The starting design is a nanobody that sets its three CDR loops against strands and loops of its target, an Agenet domain-containing protein from fabids.

Target sequence: MRFLKNQKVEVCSKEEGFAGSFYEATILNPLYINGNEVFYKVEYKNLLEENETEPLVENVPQNEIRPLPPPLSNESGFSVNELVDVFANDGWWFGRITGKRGSYFSVYFPTTCDHIEYHVSLLRPHQDWVEQKWISYK

Starting design: EVQLQASGGGLVQAGGSLRLSCAASRSLFDNSLLGWYRQAPGKQRELVASIGPFGGTNYPDSVKGRFAISRDNAENTVYLQMNSLKPEDTAVYYCNTKRFGGEPFWGQGTQVTVSS

Backbone model:
């Protein structure tokens, strides 16, 4: 079993419209489907059920889950063309910095083709989880 | 008990305009990809417009420049402005939402009929 009960993770949906997003969640329990396919029941940190009072709970395939990324220092700030994630719409969204204006950064989101300015406090350095290793681009 | 209703359809002459709207609950609207689709008799349902959580829009060539999708996050409502309507735009129009991690949620359609 790859993930443990109560482990903090991010859900990385592969569906069109949500590619490039990372939504924080907590593992509740594994579920086994068709013998080989593993799903996890997760509870989202920032998303709510339709009643708007309870955290959203879903079954998510194992290949759409990654561990919570390790914190990285941003003491040197961010530069143009740097890969970042932006906290927006209650989750983290992969983008590339295209400009800077004081404490604000212009970010292009390749998976949605949006181009929006964000305050530095909403940014983190982007990291990928590949073959059980973190890849940093800073 | 969650409902997603398209409204604003009707009969209009070619060259005319209509504005469709679709209201959703906050939980279906927030953080969602919103779309308008249409289905004419004997045809498969096709995408007409989509708008992402950040406001980016997408249109097939058949309606690009004539249709405009927009979203009002305060009212949890998505709109489709349809201009320069043609008889081939006659169809039942549906809105949908696809929130993170979920299956698309479809509402009831509204009939649009464009007469020559």
């Amino acid at each position: 079993m790859r993930f443990l009960k109560n482990q903090k993770v991010e859900v990385c949906s592969k569906e069109e419209g949500f590619a490039g997003s990372f939504y924080e969640a907590t593992i509740l329990n594994p579920l086994y489907i068709n013998g080989n396919e593993v799903f996890y029941k997760v509870e989202y940190k920032n998303l709510l059920e339709e009643n708007e009072t309870e955290p959203l709970v879903e079954n998510v395939p194992q290949n759409e889950i990654r561990p919570l990324p390790p914190p990285l220092s941003n003491e040197s700030g961010f530069s143009v063309n740097e890969l970042v994630d932006v906290f927006a719409n209650d989750g983290w969204w992969f983008g590339r910095i295209t400009g800077k204006r004081g404490s604000y950064f212009s970010v292009y989101f390749p998976t949605t083709c949006d181009h929006i300015e964000y305050h530095v406090s909403l940014l983190r350095p982007h990291q990928d989880w590949v073959e059980q290793k973190w890849i940093s681009y800073k | 008990e969650v409902q997603l209703q398209a409204s604003g359809g009707g009969l209009v002459q070619a060259g005319g305009s209509l504005r469709l709207s679709c209201a959703a609950s906050r939980s279906l609207f927030d953080n969602s990809l919103l779309g308008w689709y249409r289905q004419a008799p004997g045809k498969q349902r096709e995408l007409v417009a989509s708008i992402g959580p950040f406001g980016g829009t997408n249109y097939p060539d058949s309606v690009k420049g004539r249709f405009a999708i927009s979203r009002d996050n305060a009212e949890n409502t998505v709109y489709l402005q349809m201009n320069s309507l043609k008889p081939e735009d006659t169809a039942v129009y549906y809105c949908n939402t696809k929130r993170f991690g979920g299956e698309p949620f479809w509402g009831q359609g509204t009939q649009v009929t464009v007469s020559s």

All structures and binding outcomes here are computed predictions, not measurements. Residues are numbered sequentially along each chain.

In CDR3, F100 sits among target V11, S13, F18, Y23, Y44 and L47. In CDR2, F54 lies against target A88, W93, F109, D114 and I116, and the G56 backbone hydrogen-bonds to target D114. CDR1 meets acidic loops, with R26 and S27 at target E52 and N31 at target D90. Each mutant is compared with the parent sequence, the best design so far.

## G102N

G102 in CDR3 only grazes target E15 and E58. Is the G102N mutant predicted to be a stronger or weaker binder than the parent sequence?

Weaker, so G102 stays. The mutant cannot be placed reliably on the target, leaving no contacts to explain the loss.

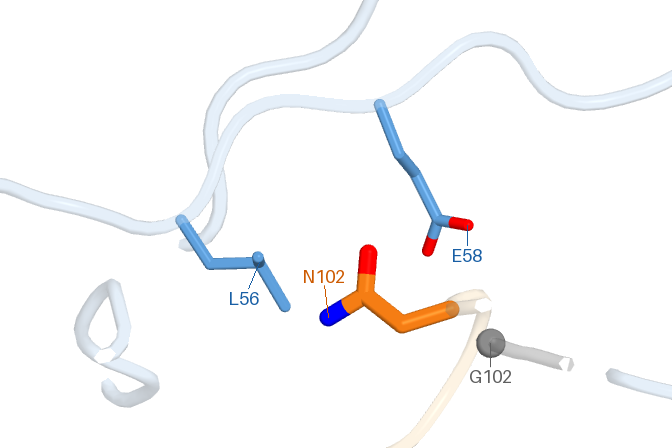
G102N near target L56 and E58, with the old side chain gray, the new one orange and target residues blue. In every panel, a dashed line is a polar contact in that particular model; only those that persist from model to model count as bonds in the text.

## S27G/G102R

S27 in CDR1 rests on target E50 and hydrogen-bonds to its backbone, while G102 makes little contact. Going by the prediction, would I regret ordering S27G/G102R?

No, predicted binding improves, and both edits carry forward. G27 keeps only the backbone hydrogen bond to target E52. R102 forms a salt bridge with target E49 and lies against L56. These contacts may outweigh those lost, but neither edit can be credited alone.

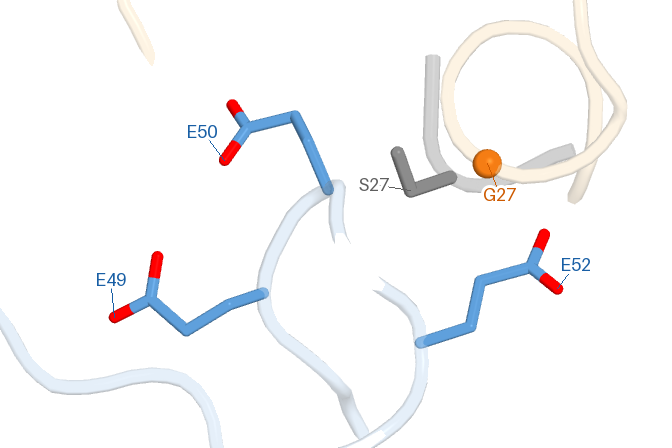
S27G beside target E49, E50 and E52.

## G27L/P53Y

The G27 backbone bonds to target E52, and P53 in CDR2 rests on target N89 and W93. If we swap in G27L/P53Y, does the binder hold on any differently?

Yes, its predicted hold is far weaker, and both edits are dropped. No dependable pose emerges. Either larger side chain might crowd the interface, but their effects cannot be separated.

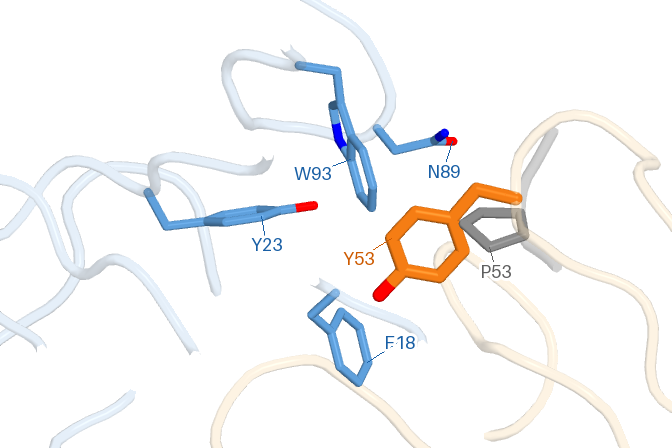
P53Y with target F18, Y23, N89 and W93.

## F100Y

F100 occupies the largely hydrophobic pocket around target F18, Y23 and Y44. Is F100Y an upgrade or a downgrade for binding?

A predicted downgrade, so F100 stays. Tyrosine touches the same residues and adds hydrogen bonds to the backbone of target V11 and S13. These may not repay the cost of stripping water from its hydroxyl.

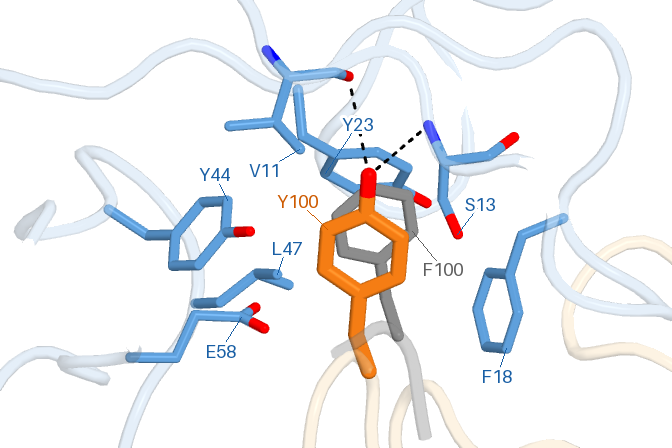
F100Y among target V11, S13, F18, Y23, Y44 and L47.

## N31T

N31 in CDR1 touches target N89 and hydrogen-bonds to D90. What is the predicted binding consequence of N31T?

Decline. N31 is retained. The mutant's placement is uncertain, though the shorter, branched threonine may be unable to reproduce the bond to target D90.

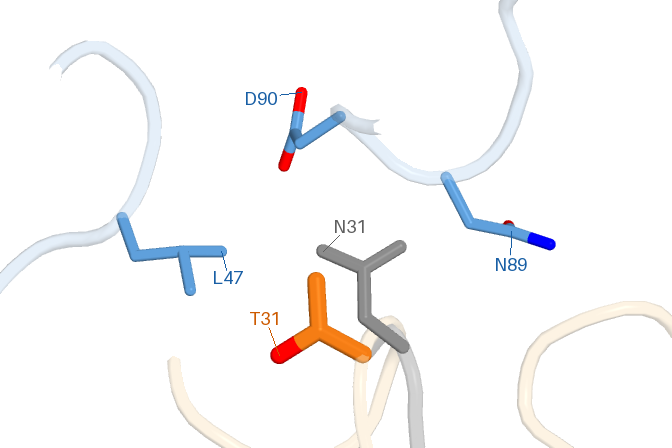
N31T near target L47, N89 and D90.

## R102V

R102 pairs with target E49 and leans on L56. Is R102V expected to increase affinity?

Yes, an increase is expected, and V102 joins the parent sequence. Valine keeps the contact with target L56, although the salt bridge goes, as does the bond from binder G27 to target E52. The charge therefore looks dispensable. A compact nonpolar group may suit this spot, which would also fit the poor showing of asparagine.

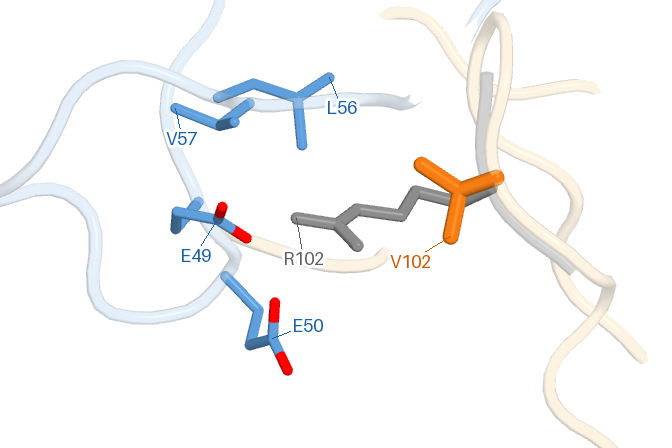
R102V with target E49, E50, L56 and V57.

## F100L

F100 reaches across its pocket to target V11 and S13. Is the F100L mutant a stronger or weaker binder than the parent sequence?

Weaker, by prediction, and the edit is set aside. Leucine touches target F18, Y23, Y44 and L47 but loses V11 and S13, while binder L33 gains contact with target G17. In this parent sequence, the smaller side chain may leave the pocket underfilled.

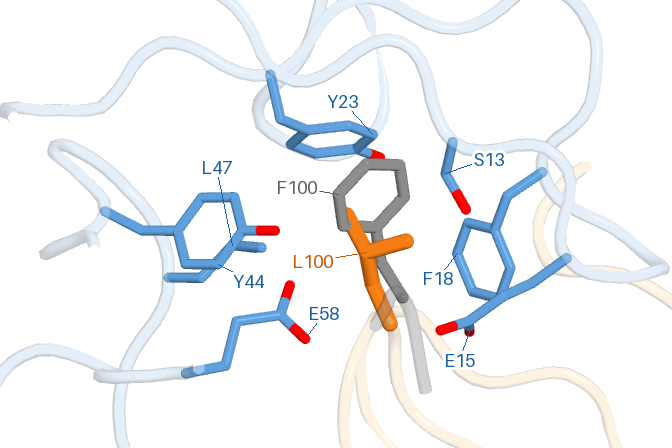
F100L among target S13, F18, Y23, Y44 and L47.

## L33F/F100R

L33 in CDR1 touches target E16, and F100 fills the aromatic pocket. Is L33F/F100R something I'd regret ordering?

Probably, since predicted binding gets much worse. Neither edit is kept. F33 lies against target G17 and F18, and R100 stays in the pocket, hydrogen-bonding to target Y44. Binder F54 gains target T112, but R26 loses a salt bridge with target E52, and V102 leaves target L56. Burying a charge is a plausible cost, though the bulkier F33 may share the blame.

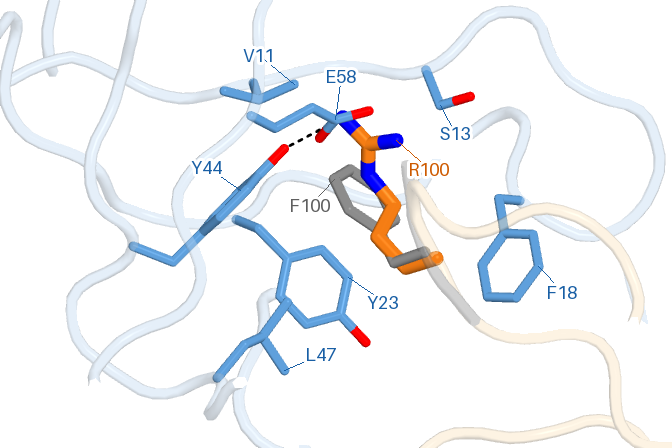
F100R among target V11, S13, F18, Y23, Y44 and L47.

## G101F

G101 in CDR3 hydrogen-bonds through its backbone to target E15. Does swapping in G101F change the binder's hold?

Yes, it is predicted to lose much of its hold, so G101 stays. There is no trustworthy pose to inspect. The loop may need glycine's small size or unusual backbone angles here.

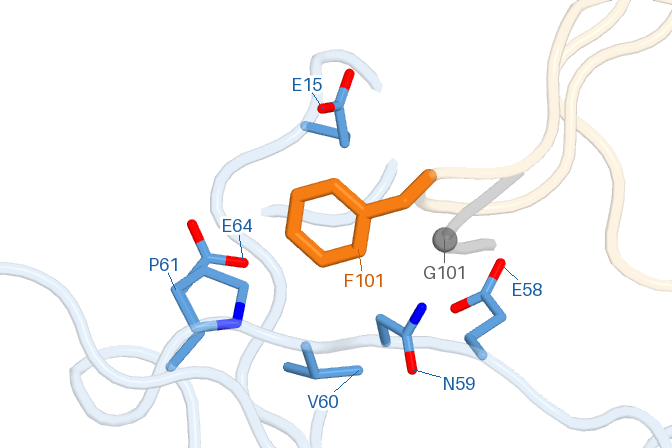
G101F near target E15, E58, N59, V60 and P61.

## P53Q

P53 sits against target N89 and W93. For binding, is P53Q an upgrade or a downgrade?

A predicted upgrade, and Q53 carries forward. Glutamine keeps target W93, adds F18 and hydrogen-bonds to the backbone of G17. A slim, flexible side chain with a polar tip may fit where the tyrosine tried earlier could have been too bulky.

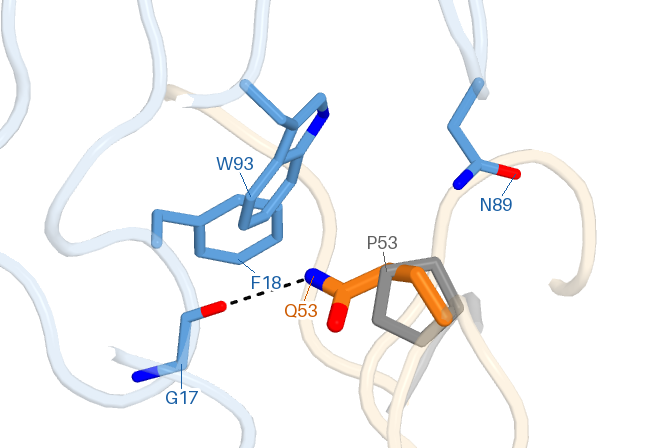
P53Q with target G17, F18, N89 and W93.

## R26V/L33A

In CDR1, R26 forms a salt bridge with target E52, and L33 touches target E16. What verdict describes the predicted effect of R26V/L33A on binding?

Decline. It is a steep one, and the parent sequence stands. The mutant has no reliable pose. Valine cannot form the salt bridge and alanine offers less surface than leucine, so either edit could be responsible.

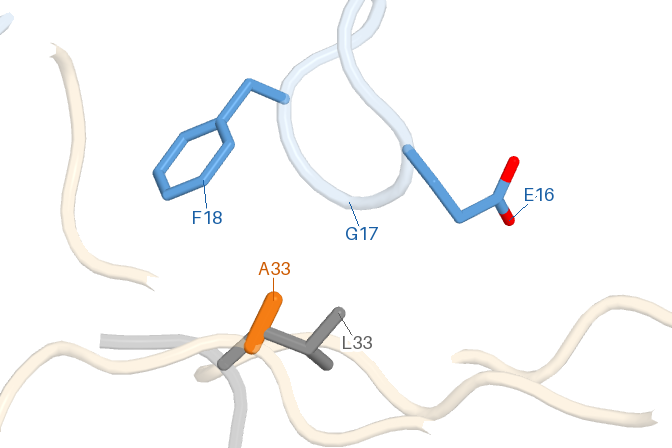
L33A beside target E16, G17 and F18.

## L28E

L28 in CDR1 just brushes target E50. Is L28E expected to raise affinity?

No, a decrease is expected, and L28 stays. E28 makes only faint contact with target E52. Binder R26 loses its salt bridge to that residue, and binder L33 loses target E16. Another negative charge may push CDR1 off this acidic loop, a cost apparently not offset by binder D30 moving away from the like charge of target E52.

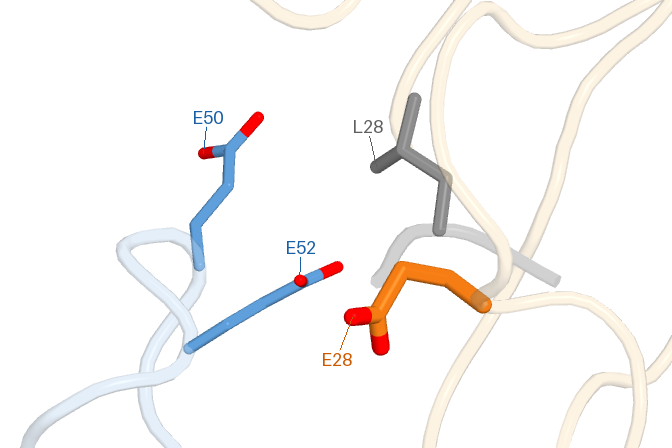
L28E near target E50 and E52.

## F100L with Q53 present

F100 still spans the pocket from target V11 to L47, but the parent sequence now carries Q53. Is the F100L mutant a stronger or weaker binder here?

Stronger, by prediction, and L100 is kept. Leucine touches only target F18 and Y44. Binder N31 gains target L47 and trades its packing against N89 for a hydrogen bond to that residue's backbone. Binder L33 gains target G17, while Q53 lets go of target G17 and F18.

Only P53Q distinguishes this from the earlier F100L mutant, so leucine's value depends on position 53. Together, the two may let the binder settle in a way that benefits CDR1.

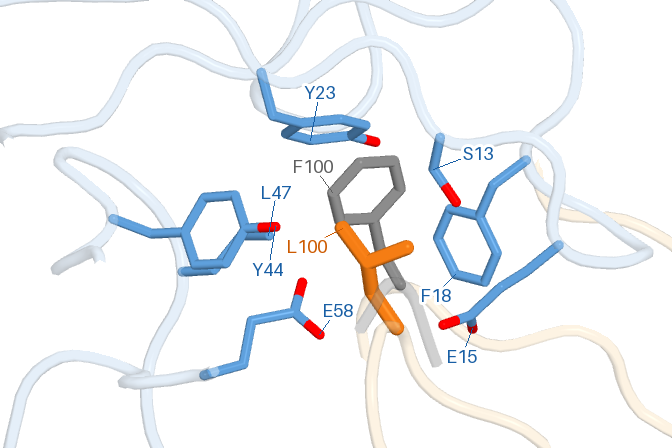
F100L with target E15, F18, Y23, Y44 and L47.

## R26N/L100N

R26 pairs with target E52, and L100 rests on target F18 and Y44. Would I regret ordering R26N/L100N?

Probably, as computed binding is far worse, and both edits are discarded. The complex cannot be modelled with confidence. Removing the positive charge and putting a polar amide among aromatic rings could each hurt.

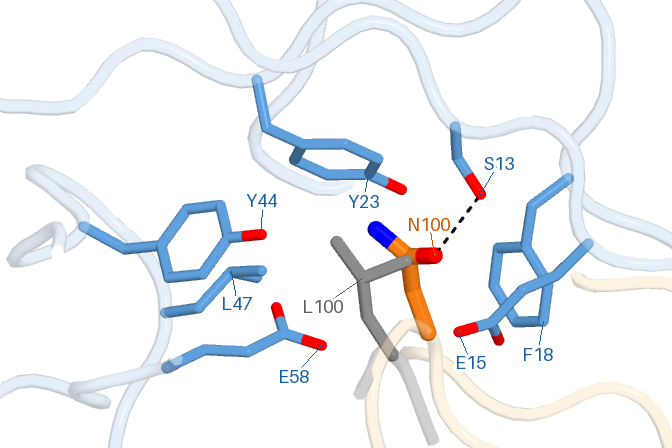
L100N among target F18, Y23, Y44 and L47.

## L100Y

L100 contacts target F18 and Y44. If we swap in L100Y, does the binder hold on any differently?

Yes, its modelled hold is much weaker, so L100 stays. Tyrosine extends to target V11, S13, Y23 and L47 as well, and binder Q53 regains target W93 and its bond to G17. However, binder N31 loses its bond to the backbone of target N89, and L33 loses target G17. Refilling the pocket seems to undo the CDR1 arrangement, and the hydroxyl may again be costly to bury.

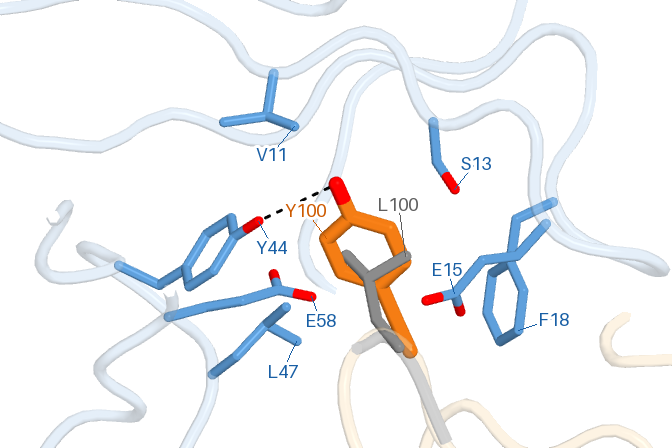
L100Y among target V11, S13, F18, Y44 and L47.

## What does this target want from a binder?

The best design carries S27G/P53Q/F100L/G102V. It has a confidently modelled interface and is predicted to bind far better than the start.

Final design: EVQLQASGGGLVQAGGSLRLSCAASRGLFDNSLLGWYRQAPGKQRELVASIGQFGGTNYPDSVKGRFAISRDNAENTVYLQMNSLKPEDTAVYYCNTKRLGVEPFWGQGTQVTVSS

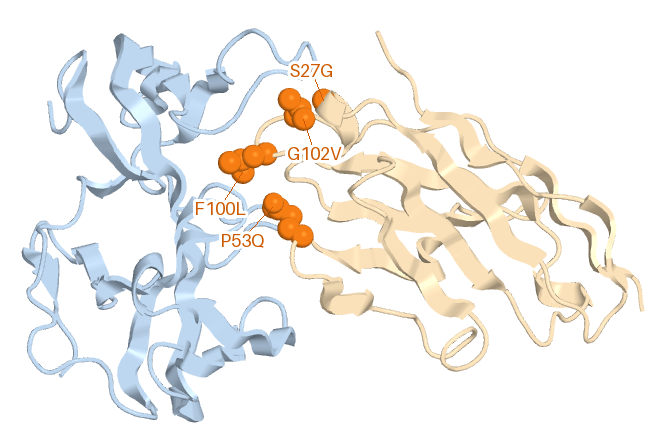
The final complex, with the target pale blue, the binder pale orange and the side chains that differ from the start as orange spheres.

The predictions favor nonpolar side chains on two target patches. Binder F54, never edited, covers the one around target W93, F109 and I116. Binder position 100 meets target F18 and Y44, where phenylalanine is preferred alongside P53, and leucine alongside Q53, the best pairing tried. Compact valine does best at binder position 102, although it makes no clear contact in the final model.

Around these patches, the favored design makes polar contacts. R26 and the G27 backbone engage target E52, and N31 bonds to target N89 and D90. R99 bonds to the backbone of target L48, and the backbones of G56 and G101 reach target D114 and E15, respectively.

The predictions disfavor tyrosine at binder position 100, a bulky ring at 101, asparagine at 102, threonine at 31 and an acid at 28 beside the target's glutamates. Replacing R26 or L33, or introducing L27, Y53, R100 or N100, also looks risky, though these appear only in paired edits. More contacts do not always mean better predicted binding, and an edit that loses in one parent sequence can win once another interface position changes.